The starting design is a 68-residue helical minibinder, and it finds no well-defined position on its target, the endoribonuclease YbeY from Blochmanniella floridana.

Target: MVSRVILNLQLVCANTQGIPANNKIKLWIKKIFFSSKKKIELTIRIVDIQEMLYLNWYYLGKKYPTNVLSFPFEPPSEIQTSLLGDIVICKQIIEYENRKNNIFSDVHWAHMIIHGSLHLLGYDHICDEDAELMNAMELNIIRTLGYKTCCFL

Starting design: EFTLEEIISEFLFPGGIFIKALKKLGFSDEEIKDLYLISKEIRKKSKNNYTKEFLEKAKEFLLKNFKK

The structures and binding effects described here may be plausible, but all are computed and none is measured. Each step mutates the parent, meaning the best design so far.

## Step 1: F2Y+K33V

F2Y+K33V is expected to bind about as well as the starting design, which remains the parent. A hydroxyl near the binder's N-terminus and a lost charge in helix 3 leave the placement just as uncertain.

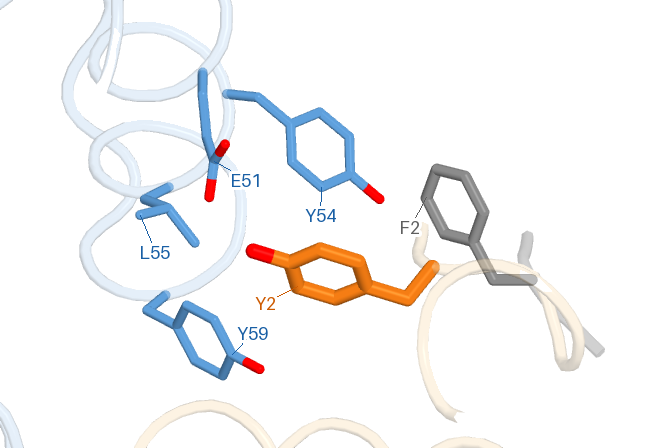
F2Y near target E51, Y54, L55 and Y59, with the old binder laid onto the new pose; old side chains are gray, new ones orange and target residues blue. These views use one predicted model apiece and draw its polar contacts as dashes; a bond that most other predictions lack is treated as absent in the text.

## Step 2: G15Y+G16F+I17L

With G15Y+G16F+I17L, the design is expected to be a weaker binder and is dropped. Bulky rings replace the glycines leading into helix 2, but neither design docks reliably, so contacts cannot explain the loss.

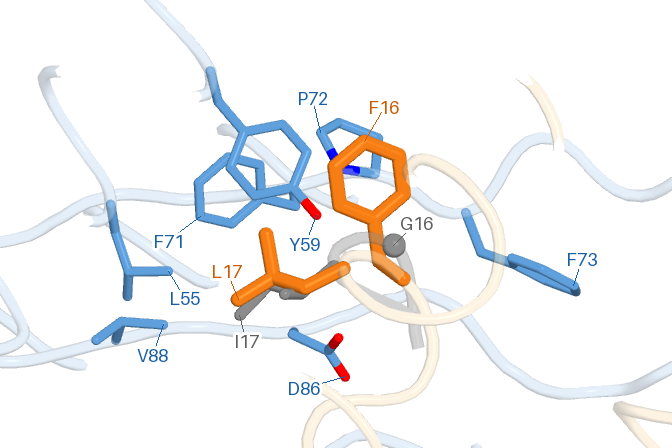
G16F and I17L near target L55, Y59, F71, F73 and D86.

## Step 3: P14S

P14S is expected to be a stronger binder and becomes the parent. The design now settles onto the target, with S14, in the loop after helix 1, hydrogen bonding to target Q10. Unlike proline, serine offers a hydroxyl and a freer backbone, and either may help the loop fit against the target's strands.

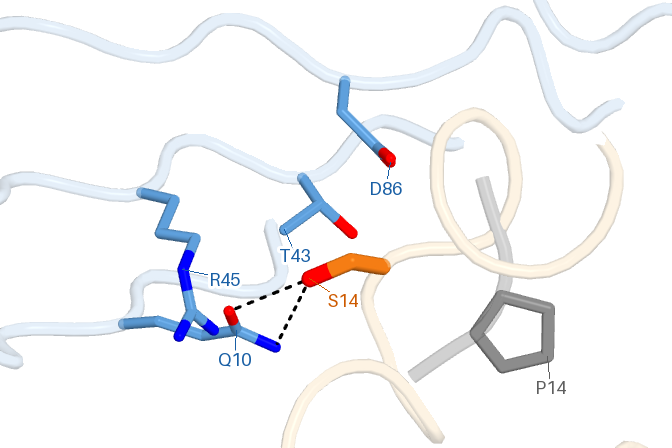
P14S near target Q10, T43, R45 and D86.

## Step 4: S14K

S14K is expected to make a weaker binder, so serine stays. The defined pose disappears, and with it the bond to target Q10. A long, positive side chain probably fits poorly so near target R45.

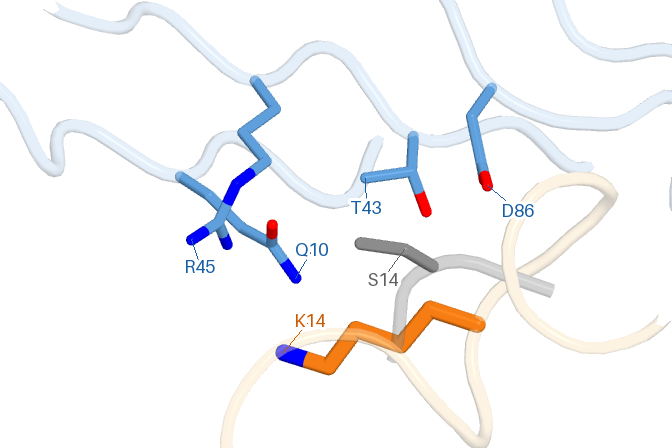
S14K near target Q10, T43, R45 and D86.

## Step 5: E10K+F13Y

E10K+F13Y leaves expected binding essentially unchanged and is not kept. In helix 1, E10 forms a salt bridge with target R45 but lies near the like-charged E51; K10 instead reaches target Y54 and Y58. Loop residue 13 trades a backbone bond to target T43 for packing on R45 and L55 and a hydrogen bond to E51. The interface rearranges without net gain.

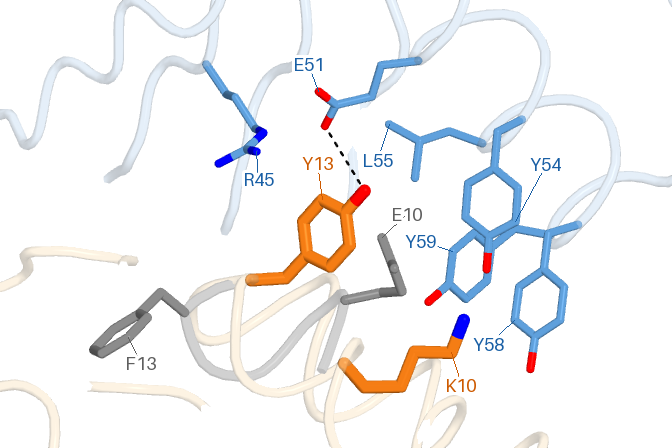
E10K and F13Y near target R45, E51, Y54, L55 and Y58, with the old binder laid onto the new pose.

## Step 6: E10R+I32L

A stronger binder is expected from E10R+I32L, the new parent. R10 keeps the backbone bond to target R45, shedding both the salt bridge and the repulsion from E51. In helix 3, L32 rests on target P76 as isoleucine did, while binder K23 gains a salt bridge to target E74 and binder D29 bonds to target S77. Charge relief may help, though lysine brought no gain in step 5, and neither mutation is tested alone.

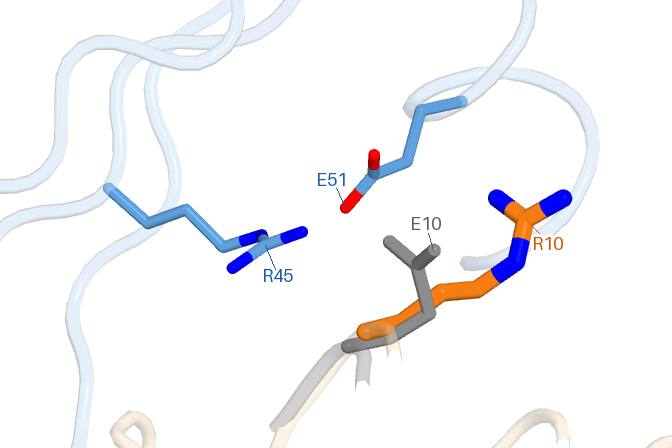
E10R near target R45 and E51.

## Step 7: R10L+Y36E

R10L+Y36E is expected to be a much weaker binder and is discarded. The design no longer docks reliably. In the parent, R10 bonds through its backbone to target R45, and Y36 of helix 3 covers target F73 and I79 while hydrogen bonding to T81. Glutamate plausibly suits that greasy patch poorly, though R10L may share the blame.

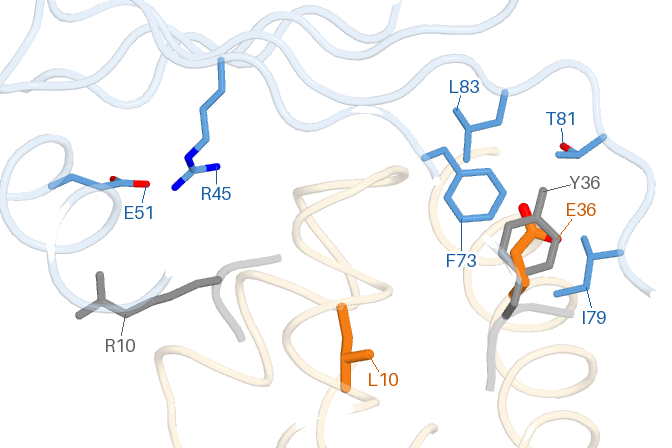
R10L and Y36E near target R45, E51, F73, I79 and T81.

## Step 8: A21R+K47L

For A21R+K47L, the expectation is a much weaker binder, and the parent stands. The placement becomes uncertain. A21 in helix 2 only grazes target Y59, and loop residue K47 has no lasting contact. Arginine may crowd the target's tyrosines, but the contacts do not establish the cause.

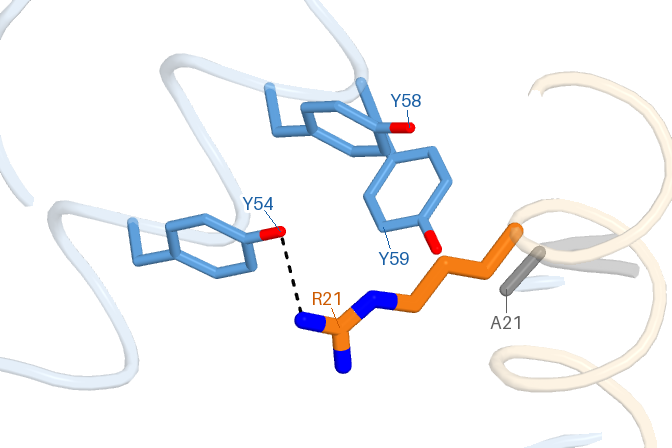
A21R near target Y54, Y58 and Y59.

## Step 9: D29Y

D29Y is set aside as an expected weaker binder. D29, early in helix 3, lies against target P76 and S77 and hydrogen bonds to the serine's backbone and side chain. With tyrosine, no clear pose remains, suggesting that a carboxylate helps secure this target loop.

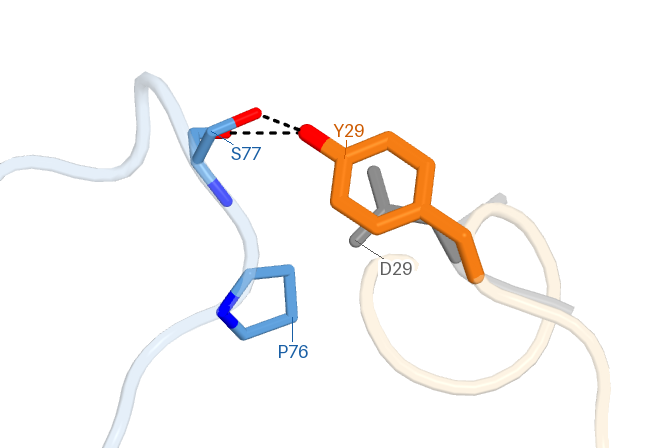
D29Y near target P76 and S77.

## Step 10: G15H+A21E

G15H+A21E is expected to be a weaker binder and is not carried forward. Both positions gain contact: H15 packs against target F73 and L83, which glycine only brushes, and E21 bonds to target Y58. However, binder R10 and F11 lose their hold on target R45, and binder K20 leaves target Y59. The larger side chains may displace their neighbors.

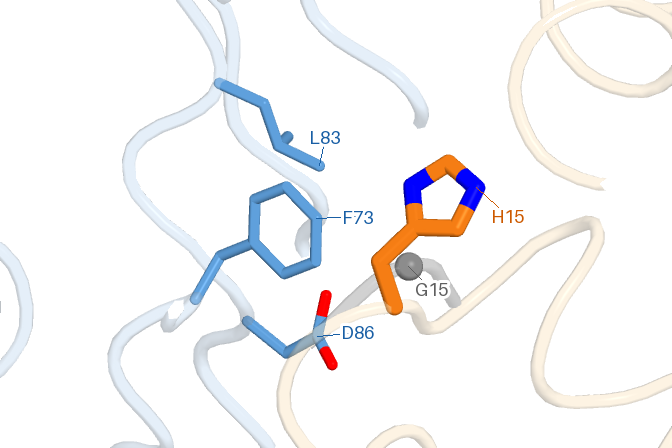
G15H near target F73, L83 and D86.

## Step 11: F11Y+G16A+S46N

F11Y+G16A+S46N is expected to be a stronger binder and takes over as parent. Y11 in helix 1 keeps phenylalanine's packing on target R45 and adds a hydrogen bond to E51. A16 retains glycine's backbone bond to target D86, and its methyl nestles against F71, F73, G85 and D86. Position 46 stays off the interface, so the other mutations are the likelier contributors, though none is isolated.

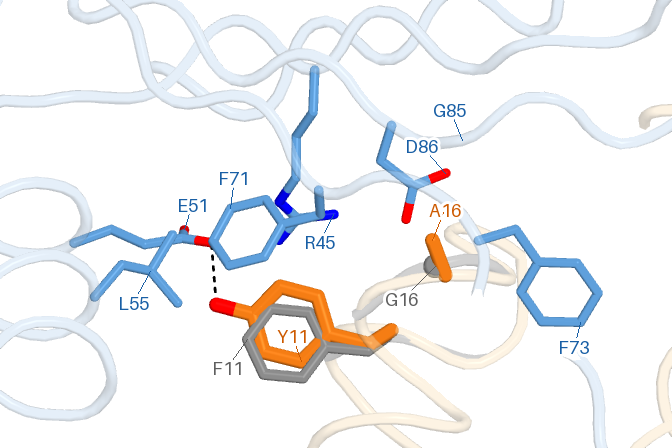
F11Y and G16A near target R45, E51, F71, F73, G85 and D86.

## Step 12: Y11R+G15V

With Y11R+G15V, a much weaker binder is expected, so neither mutation is kept. R11 loses the tyrosine's contacts with target R45 and E51, perhaps repelled by R45. V15 gains packing on target L83, but the binder's N-terminus loses its bonds to target Y54.

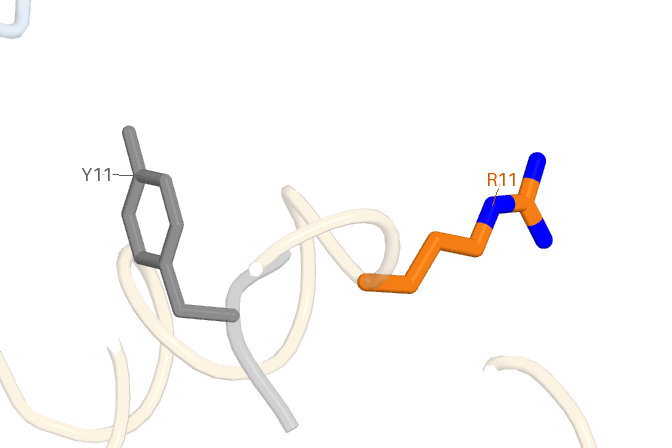
Y11R, with the old binder laid onto the new pose and no target residue close enough to draw.

## Step 13: E1M+R10G+G15P

E1M+R10G+G15P is expected to be a comparable binder, and the parent stays. M1 packs on target Y54 in place of E1's backbone bond, G10 lets go of target R45, and P15 settles against target F73 and L83. Binder Y11 also loses its R45 packing and E51 bond. New packing, including binder I17 on target V88, may offset these losses.

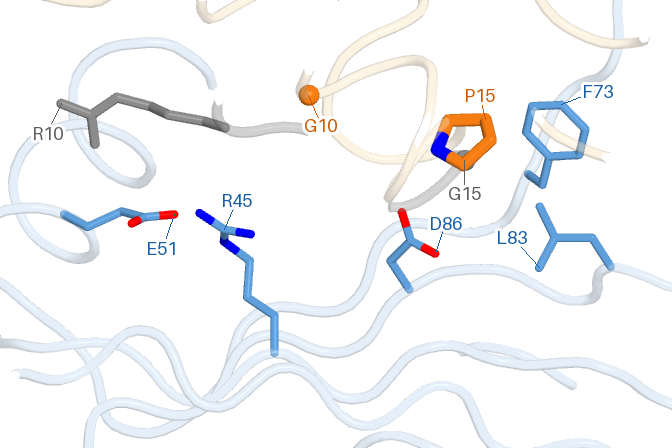
R10G and G15P near target R45, E51, F73, L83 and D86.

## Step 14: F2W+K24P+D29E

Expected binding holds level with F2W+K24P+D29E, which is not adopted. W2 touches target Y54, whereas F2 also covers L55 and Y58. In helix 2, P24 makes little of lysine's contact with target Y58. E29 still bonds to the backbone of target S77, consistent with a carboxylate being useful here.

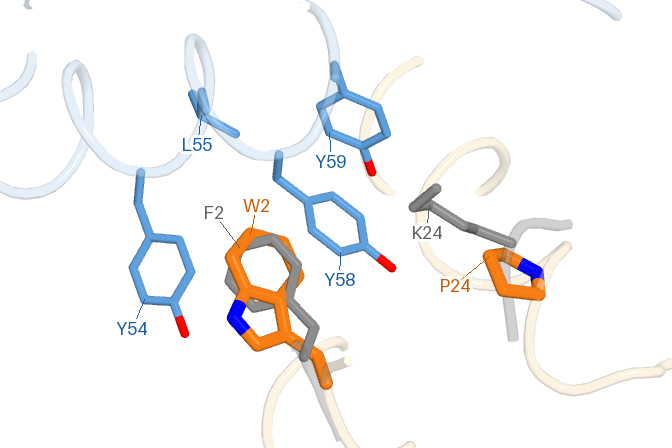
F2W and K24P near target Y54, L55, Y58 and Y59.

## Step 15: Y11I+Y36N

Y11I+Y36N, expected to be a much weaker binder, is dropped. I11 abandons target R45 and E51, while N36 scarcely reaches target F73 and I79 and loses the T81 bond. Neither shorter side chain appears able to match tyrosine's broad ring and distant hydroxyl, though their separate costs are unknown.

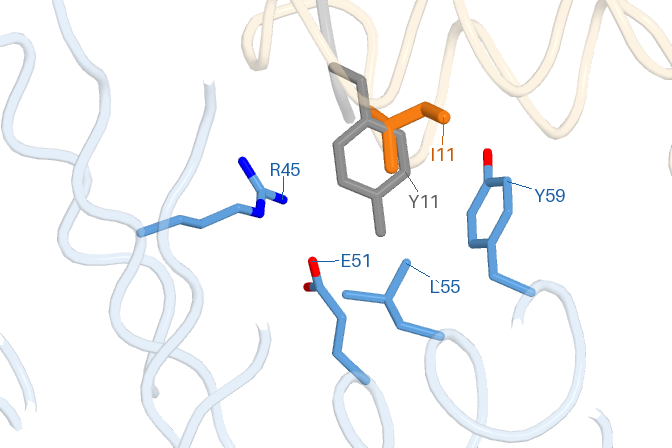
Y11I near target R45, E51, L55 and Y59.

## Step 16: Y11G+A16G+I17L

The expected result of Y11G+A16G+I17L is a much weaker binder, leaving the parent in place. G11 has only a backbone bond to target R45, and G16 keeps its bond to target D86 but loses the methyl's packing. L17 adds contact with target L55 and Y59, apparently too little to compensate. The glycines may also loosen their helices.

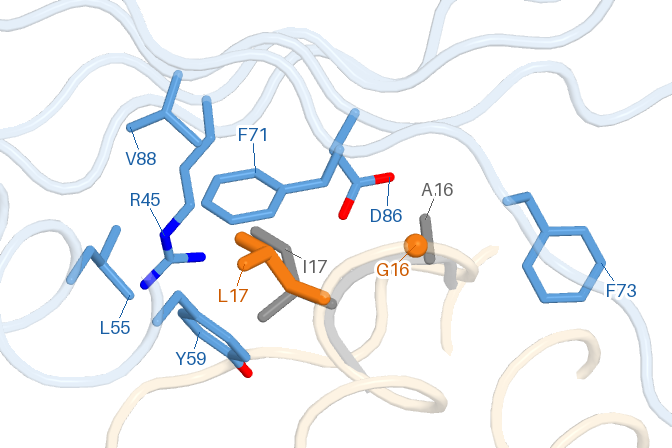
A16G and I17L near target L55, Y59, F71, F73 and D86.

## Step 17: I19V+K40R

I19V+K40R is expected to be a stronger binder and is carried forward. V19 in helix 2 packs on target F73 and P76 as isoleucine did. In helix 3, R40 forms a salt bridge with target E41, where lysine has no lasting contact. Arginine's reach offers a plausible explanation, but valine may also contribute.

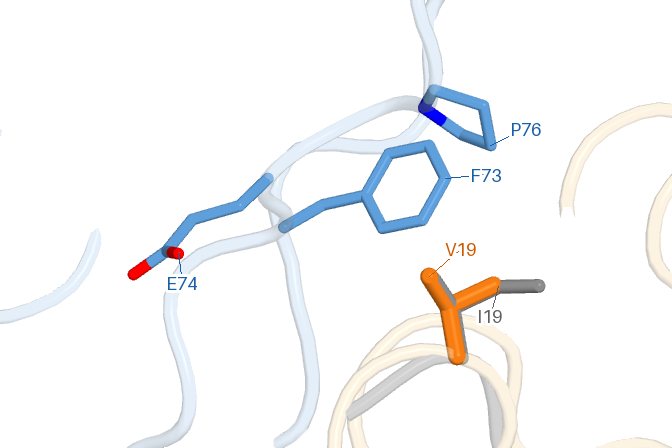
I19V near target F73, E74 and P76.

## Step 18: N48G

N48G is expected to be neither a stronger nor a weaker binder, and is not kept. Both asparagine and glycine in this binder loop stay clear of the target.

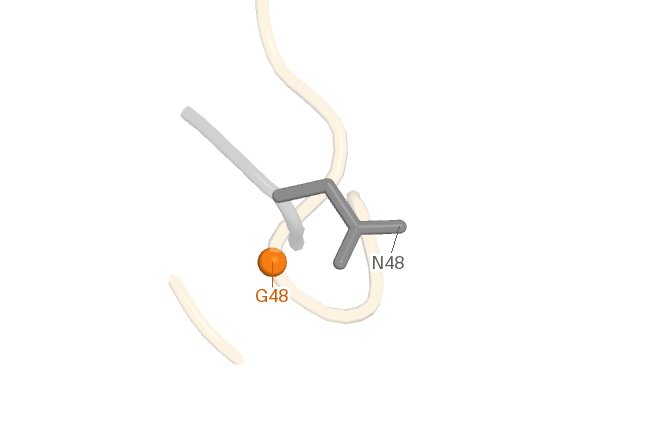
N48G, with no target residue close enough to draw.

## What the target wants

The best design comes from step 17 and carries E10R+F11Y+P14S+G16A+I19V+I32L+K40R+S46N. It docks in a well-defined pose and is expected to be a much stronger binder than the starting design.

Final design: EFTLEEIISRYLFSGAIFVKALKKLGFSDEELKDLYLISREIRKKNKNNYTKEFLEKAKEFLLKNFKK

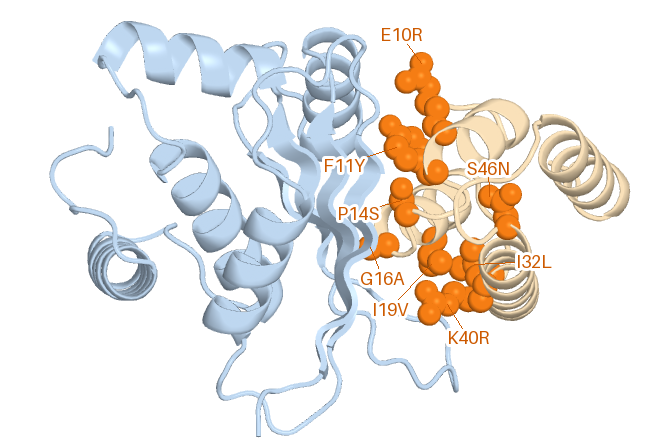
The final complex, with the target pale blue, the binder pale orange and side chains that differ from the start as orange spheres.

The predictions favor small residues where the binder meets the target's strands: serine at 14 to bond with Q10, and alanine at 16 against F71 and F73, with the backbone of binder residues 16 and 17 bonding to target D86. They favor tyrosine at 11, against target R45 and E51, and at 36, against target F73, I79 and T81, where each ring can pack and its hydroxyl can bond.

Around this core, the favored design lays F2, K20 and K24 on the target's helical patch of L55, Y58 and Y59, and aliphatic residues at 19 and 32 on target P76. A carboxylate at 29 holds target S77. Positive side chains meet the target's acids: binder R10 with E51, K33 with E78, and R40 and R43 with E41, although position 10 can vary.

The predictions disfavor proline or lysine at 14 and tyrosine at 29. With less certainty, since these mutations come in combinations, they also disfavor losing the ring at 11 or 36, bulk at 16, long charged residues at 21, and tyrosine, histidine or valine at 15.